The target is a YlbF family regulator from Bacillota, possibly a single domain of it. The site is a mostly helical surface where acidic side chains lie among hydrophobic ones.

Target sequence: MKQLNHSLDYAKKINDYLLNLEVIKEYQKYEKIIHQDNKIIELEAKIKAYQKKIVNQKANQDENVVETIEEYQKIKNDFENHPIVVNYLYLKEEVDEILQSITSYINGQLLK

The starting binder, an antibody Fv: VH: QVQLQQSGPRLVRPSQTLSLTCAISGDSITTETIRWSWIRQSPSRGLEWLGRTARLDPSLNKYAVSVESRITVNPDTSRNQFTLQLNSVTPEDTALYYCARAHTRPGAPNLLDYWGQGTLVTVSS VL: QSALTQPASVSGSPGQSITISCTGTSSDTGAIAYVHWYQQHPDKAPKVLLYEVSKRPSGVSSRFSGSKSGNTASLTISGLQAEDQADYHCQSLKSIPRVVFGGGTKLTVL

Computed backbone of the complex, before any changes:
Amino acid sequence: MKQLNHSLDYAKKINDYLLNLEVIKEYQKYEKIIHQDNKIIELEAKIKAYQKKIVNQKANQDENVVETIEEYQKIKNDFENHPIVVNYLYLKEEVDEILQSITSYINGQLLK
Amino acid sequence: QVQLQQSGPRLVRPSQTLSLTCAISGDSITTETIRWSWIRQSPSRGLEWLGRTARLDPSLNKYAVSVESRITVNPDTSRNQFTLQLNSVTPEDTALYYCARAHTRPGAPNLLDYWGQGTLVTVSS
Amino acid sequence: QSALTQPASVSGSPGQSITISCTGTSSDTGAIAYVHWYQQHPDKAPKVLLYEVSKRPSGVSSRFSGSKSGNTASLTISGLQAEDQADYHCQSLKSIPRVVFGGGTKLTVL
């Protein structure tokens, strides 16, 4: 029982360290912005609608699927190159590297 | 003031390993918002980004697809420096090699604000 | 094929304005989300000229301006001066976090 509470204390210390990193603060800021931006939300909704349409057209052997895929790729490209989205994706990659580094260190110590 | 000082051999034989060192002053290799990069320049290809350090774990370094099978960048925190190793070189690897400091801030990802002096490396038999 | 295309050379006379383009391919229209510009004098390392398309670092003259339209970024130098004779490079992200440069543009001041 006390050993479990002690392990949670160490987990809280790691979390407190992470939450104080500037890159994590910026990631959280952009995550909020991206989920609140009406134009980005609209682009995401269009992407999902095109994905659903493409799946349906393929199932029905609809010859228009090629044109729909081209339209989808244009909208997907607009989304992925939106300045807010690019900043968000860049920050997410940095955060993922931090988390993976912690996991890799722990795994390396376990193999000693 | 940040300064990057390069060193290493200027002549390398084909099939050998090109090895360069970049020593950092006025900043730390462990600076959280900074990544340490290698770039090369040749008349035929212009500036070519080769790769940069990861935050903590070198196994997470990012490299250009064109060289990712042959390149290793090693940070050395005790000497405040980082190295480039490029294996199995050919004459096409002849270039002026630069190290540079890259930012990770939003709006300016991979902005290279301080560069080393450059090292011309010739790959020839 | 996701190279950034710059003209190989551009020339102008003192006092003129010139523009250097940096264009992504049509198959890679997203390569121009961010553009940084570097100035490189002979025998020297590149230095930051503009970042995030149009922002100037402290110490860079307001004669240098940047813009972007579609998948083409532009560097404009107004009031051309002899010391502007240099190579100019654009940089953009090709795939995050990797980096791509344009081929470079040699500016000659006549």

Every structure and binding effect here is computed rather than measured. Binder residues carry H: or L: for the heavy or light chain, and target residues have no prefix. Numbering runs sequentially along each chain, without an antibody scheme. Each mutant is built on, and compared with, the best design so far, called the incumbent.

Q: How do L to I at position H:60 and P to N at position H:106 change binding?

A: They erode predicted binding. In the starting design, H:L60 in CDR-H2 rests against E97, Q100 and S101, and H:P106 in CDR-H3 against E26, Y30 and L91. The mutant cannot be placed reliably on the target, so its contacts offer no explanation, and neither mutation can be blamed alone.

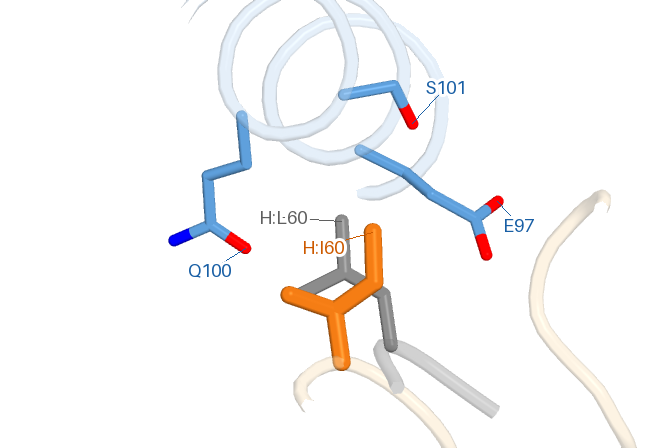
L to I at position H:60 near E97, Q100 and S101, with the old side chain gray, the new one orange and target residues blue. Throughout, dashed lines are the polar contacts of just the one model drawn; the text follows the consensus of the predictions, so the two can differ.

Q: Would the binder bind better or worse after G to R at position L:30 and Y to G at position L:34?

A: Neither, it is predicted to be similar. In CDR-L1, L:G30 only grazes N81, while L:Y34 lies against V86 and hydrogen bonds to N87. Neither replacement keeps a lasting contact, which suggests that the tyrosine is dispensable in this pose. The starting design remains the incumbent.

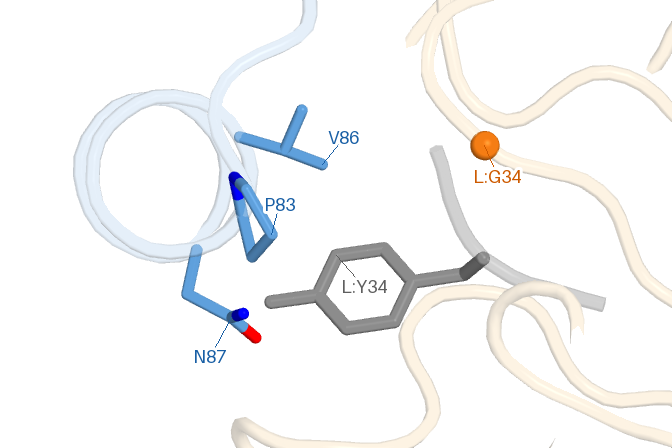
Y to G at position L:34, with target residues P83, V86 and N87.

Q: Is P to I at position H:109 a gain, a loss or neutral for binding?

A: A predicted gain, and it is carried forward. The CDR-H3 proline touches Y90, whereas isoleucine reaches N87 too. H:N110 gains a hydrogen bond to Y90 and L:P97 settles against that ring, although H:G107 loses its backbone bond to N87. A closer fit around Y90 plausibly accounts for the gain.

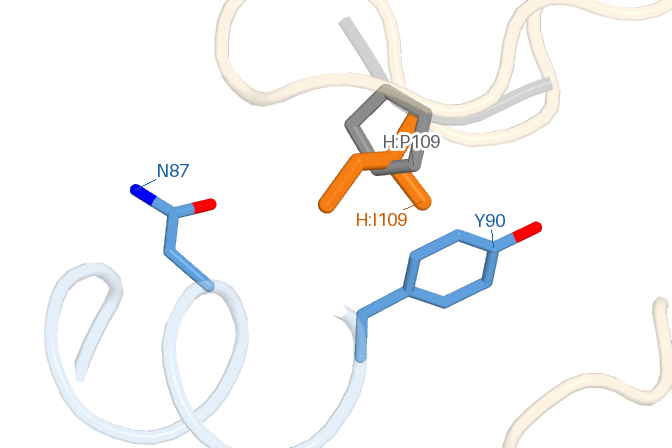
P to I at position H:109, with target residues N87 and Y90.

Q: What happens to binding with T to F at position H:33 and P to F at position L:97?

A: Predicted binding improves, and both mutations join the incumbent. H:T33 in CDR-H1 has no stable contact, but H:F33 meets V23, L91 and E94, with a backbone hydrogen bond to E94. In CDR-L3, L:F97 keeps the proline's contacts with Y90 and E93, adding L89 and a backbone bond to Y90.

Both rings may help by covering hydrophobic surface, but their contributions cannot be separated here. The pose also shifts: H:R52 moves its salt bridge from E97 to E93, which H:R35 now reaches as well.

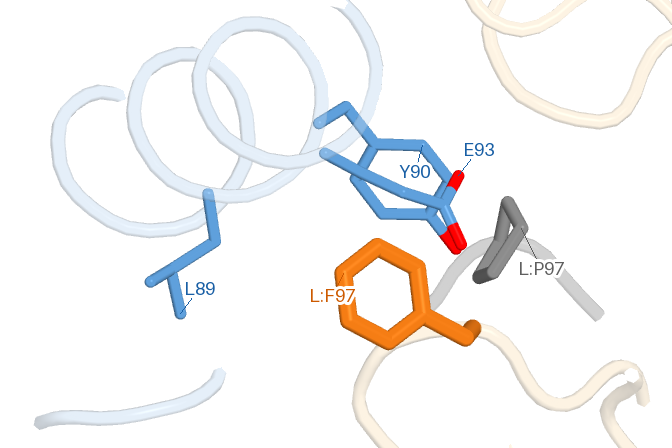
P to F at position L:97, with target residues L89, Y90 and E93.

Q: Does N to Y at position H:110 weaken or strengthen binding?

A: It greatly weakens predicted binding, so the incumbent stays. H:N110 in CDR-H3 touches Y90 and hydrogen bonds to it, while the tyrosine finds no steady partner. H:I109 also loses N87, and H:R105 its salt bridge to E26. The compact amide seems to fit where a large ring cannot.

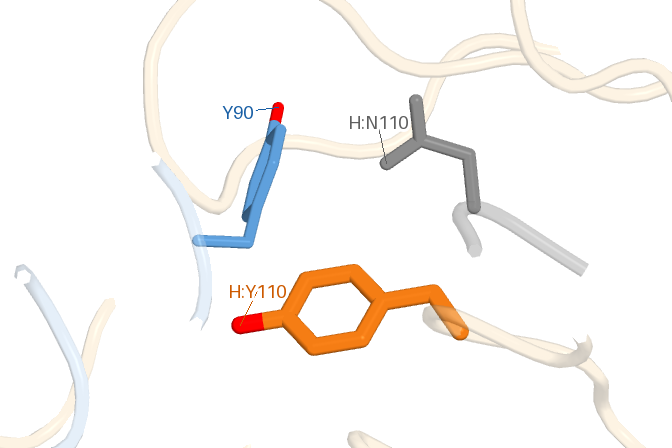
N to Y at position H:110, with target residue Y90.

Q: Does binding rise after F to S at position H:33 and Y to L at position L:34?

A: No, it is predicted to fall sharply. Serine gives up the phenylalanine's hold on V23, L91 and E94. The incumbent's L:Y34 hydrogen bonds to N87 and the P83 backbone, whereas leucine merely touches V86. The pose shifts, and H:R35 and H:R52 part from E93. Since removing L:Y34 is tolerated in the starting design, the loss of H:F33 is a reasonable suspect, though that comparison involves a different pose.

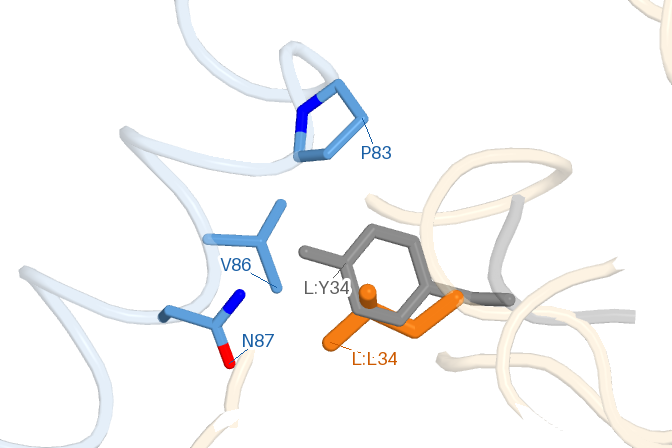
Y to L at position L:34, with target residues P83, V86 and N87.

Q: Briefly, how does R to S at position H:55 change binding?

A: It erodes modelled binding. In the incumbent, H:R55 in CDR-H2 lies along E94 and E97, with a salt bridge to the former and a backbone hydrogen bond to the latter. Serine only brushes E97 and I98. A long, positive side chain probably suits this acidic patch better.

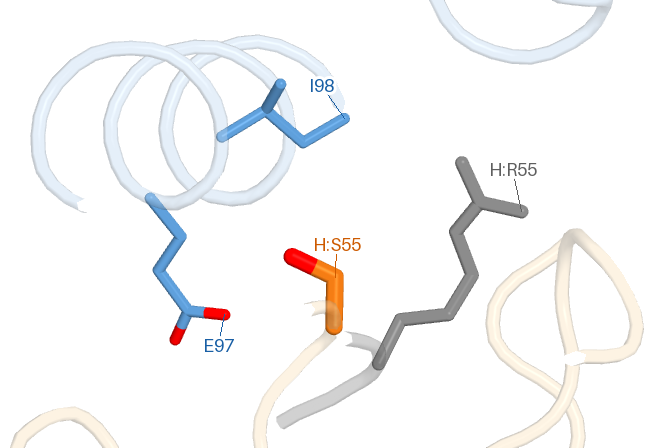
R to S at position H:55 near target residues E97 and I98, with the old binder laid onto the new pose.

Q: Would binding be better or worse after I to F at position H:109?

A: Far worse, by prediction. Phenylalanine touches N87 and Y90 just as isoleucine does, so the local contacts do not explain the drop. Elsewhere, H:R35 loses its salt bridge to E93 and H:L56 its backbone bond to E97. The bulkier ring may unsettle the wider interface.

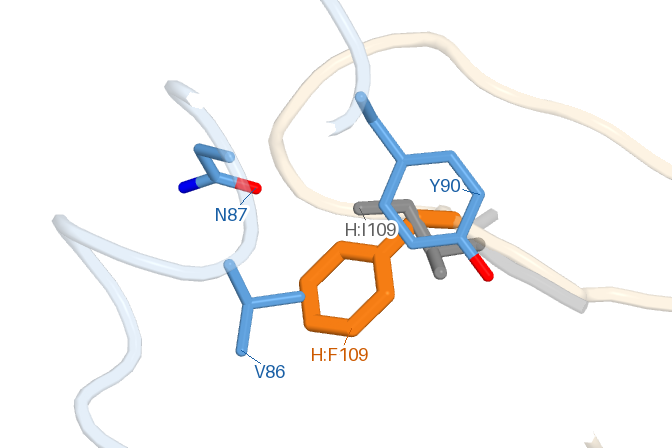
I to F at position H:109, with target residues V86, N87 and Y90.

Q: Should E to R at position H:32 be labelled gain, loss or neutral?

A: Neutral, as computed. H:E32 in CDR-H1 sits near the similarly charged E94, so reversing its charge might seem helpful. Yet the arginine leans on I98 without forming a salt bridge to E94. H:R35 gains a bridge to E97 while H:L56 loses its backbone bond there, and these changes may cancel. The incumbent keeps its glutamate.

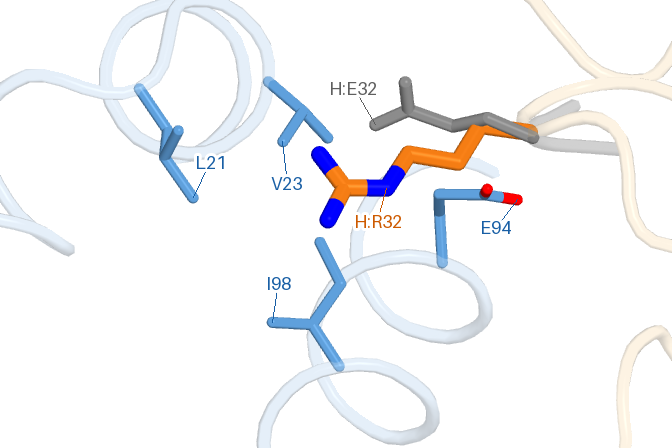
E to R at position H:32, with target residues L21, V23, E94 and I98.

Q: What happens when the binder carries F to I at position H:33 and Y to L at position L:34?

A: Predicted binding deteriorates badly. Isoleucine skims E22 and misses V23, L91 and E94, while L:L34 retains V86 without the tyrosine's hydrogen bonds. Again the pose shifts and H:R35 and H:R52 leave E93. Hydrophobicity alone may be insufficient at H:33, although the accompanying leucine prevents a clean conclusion.

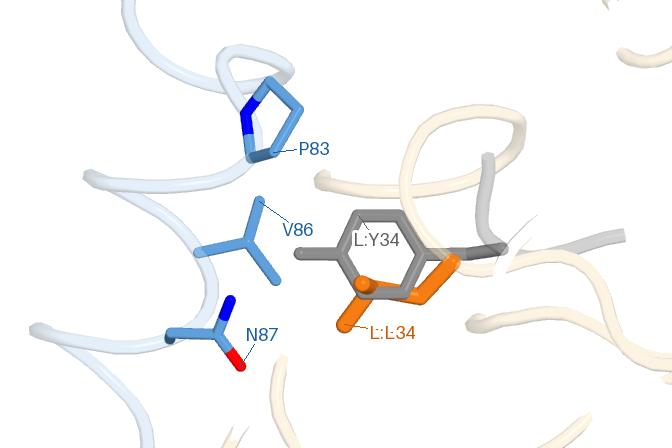
Y to L at position L:34, beside target residues P83, V86 and N87.

Q: Do I to L at position H:109 and I to Y at position L:96 weaken or strengthen binding?

A: They weaken it in the prediction. H:L109 keeps Y90 but trades N87 for V86. In CDR-L3, L:Y96 keeps V86 and L89, gives up E80, and gains packing and a backbone bond with Y90. The H:R105 salt bridge to E26 also disappears. The new contacts apparently fail to repay the losses, and either mutation could be responsible.

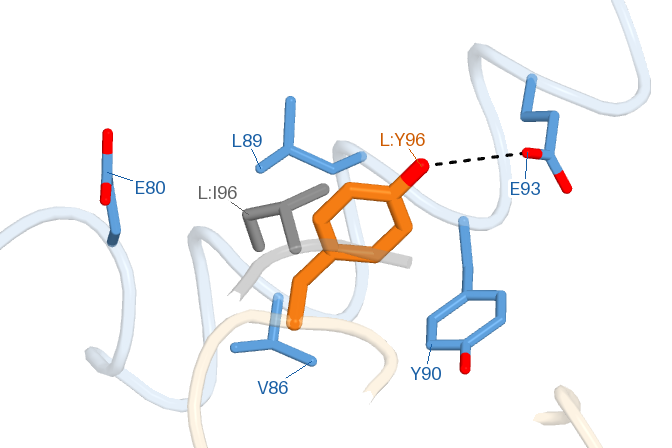
I to Y at position L:96, with target residues E80, V86, L89, Y90 and E93.

Q: Does binding rise after R to L at position H:55?

A: No, computed binding falls. Leucine finds a hydrophobic partner in I98 but forfeits the arginine's salt bridge to E94 and backbone bond to E97. With both serine and leucine falling short, the likely lesson is that this position benefits from charge and reach.

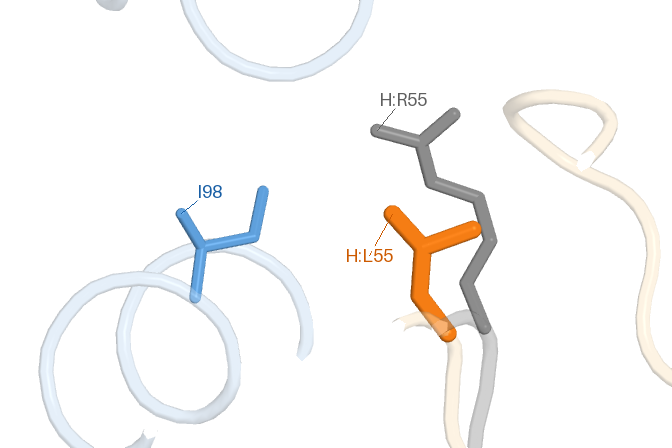
R to L at position H:55 near target residue I98, with the old binder laid onto the new pose.

Q: In short, how do I to V at position L:96 and F to G at position L:97 change binding?

A: They are expected to erode it. Valine touches L89 and Y90, where isoleucine spans E80, V86 and L89. Glycine preserves the backbone bond to Y90 but has no side chain to lay against L89, Y90 and E93. Reduced CDR-L3 packing is the probable cost, with each mutation's share unknown.

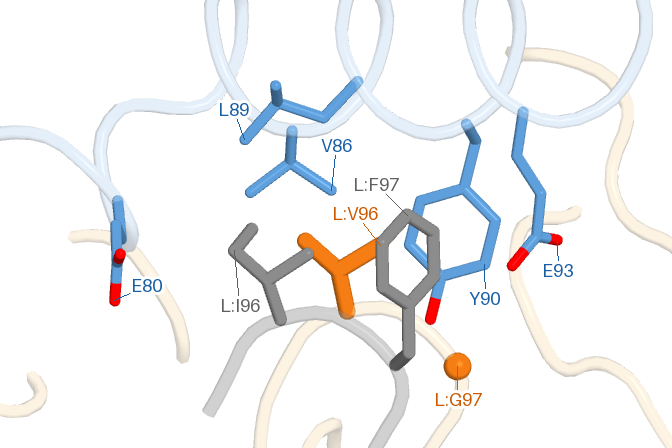
I to V at position L:96 and F to G at position L:97, with target residues E80, V86, L89, Y90 and E93.

Q: Would the binder do better or worse after S to D at position L:95?

A: Worse, according to the prediction. This CDR-L3 serine scarcely reaches Y90, and aspartate makes no lasting contact. H:I109 loses N87 and L:I96 loses V86. The effect may be indirect, through a disturbed loop or added negative charge near an acidic target.

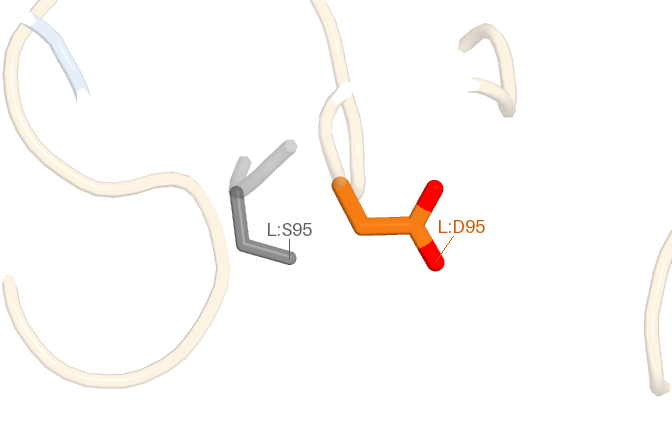
S to D at position L:95, with no target residue close enough to draw.

Q: Are R to Y at position H:35 and Y to L at position L:34 together a gain, a loss or neutral?

A: A large predicted loss. H:R35 in CDR-H1 forms salt bridges with E93 and E94, whereas tyrosine hardly meets E93. L:L34 touches P83 and V86 without hydrogen bonding, and H:F33 slips off L91 and E94. Lost charge pairing is a plausible cause, but every mutant containing L:L34 fares far worse, so the leucine may contribute.

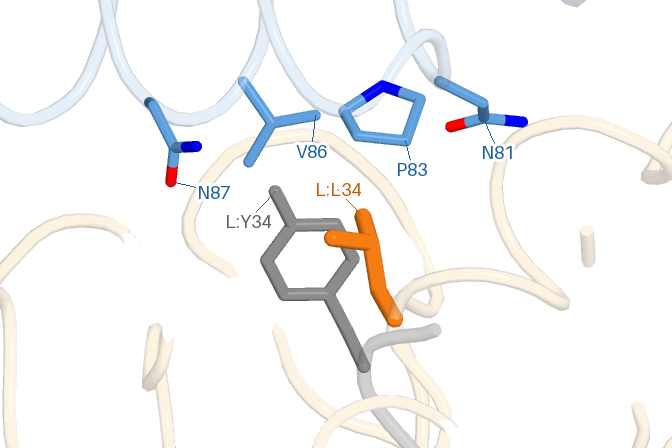
Y to L at position L:34, with target residues N81, P83, V86 and N87.

Q: What happens to binding when the binder carries L to W at position H:60?

A: Predicted binding improves, and this mutant becomes the incumbent. Since the pose shift that accompanies the phenylalanines, H:L60 only grazes E97. Tryptophan spreads across E93, D96, E97 and Q100, so its broad ring seems to fill a gap. Meanwhile, H:E32 leaves the like charge of E94 and hydrogen bonds to the backbone of E22 and V23, though H:R105 loses its bridge to E26.

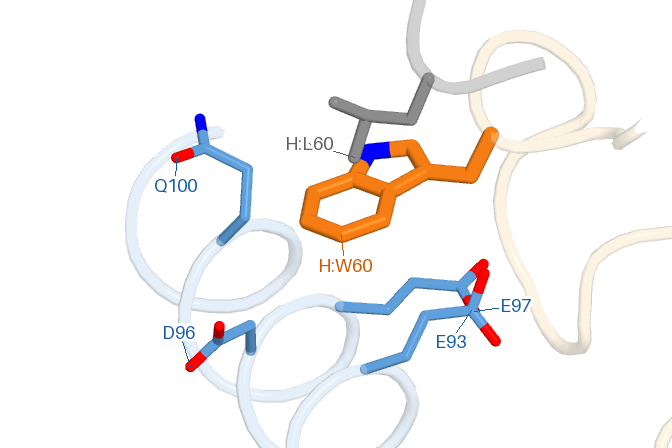
L to W at position H:60, with target residues E93, D96, E97 and Q100.

The best design overall carries H:F33, H:W60, H:I109 and L:F97, and is predicted to bind far better than the start, with a confidently modelled interface.

Its sequence: VH: QVQLQQSGPRLVRPSQTLSLTCAISGDSITTEFIRWSWIRQSPSRGLEWLGRTARLDPSWNKYAVSVESRITVNPDTSRNQFTLQLNSVTPEDTALYYCARAHTRPGAINLLDYWGQGTLVTVSS VL: QSALTQPASVSGSPGQSITISCTGTSSDTGAIAYVHWYQQHPDKAPKVLLYEVSKRPSGVSSRFSGSKSGNTASLTISGLQAEDQADYHCQSLKSIFRVVFGGGTKLTVL

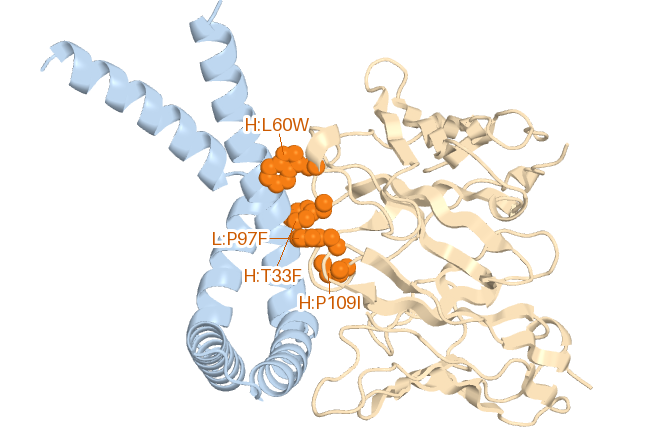
The whole final complex, with the target pale blue, the binder pale orange and the side chains that differ from the start as orange spheres.

What, then, does this target want from a binder? The predictions favor a close fit around Y90 and its neighbors V86, N87 and L89. That means isoleucine at H:109, a compact hydrogen-bonding asparagine at H:110, and the hydrophobic pair L:I96 and L:F97. They also favor aromatic rings where there is surface to cover: H:W60 along the helix from E93 to Q100 and, on evidence from paired mutations only, H:F33 against V23 and L91. The acidic E93 and E94 are met by arginines at H:35, H:52 and H:55, with the clearest support for H:55.

The predictions disfavor aromatic bulk at H:109 or H:110, serine or leucine at H:55, aspartate at L:95, and shrinking L:96 and L:97 together. Leucine at L:34 deserves caution, although it is never tested alone.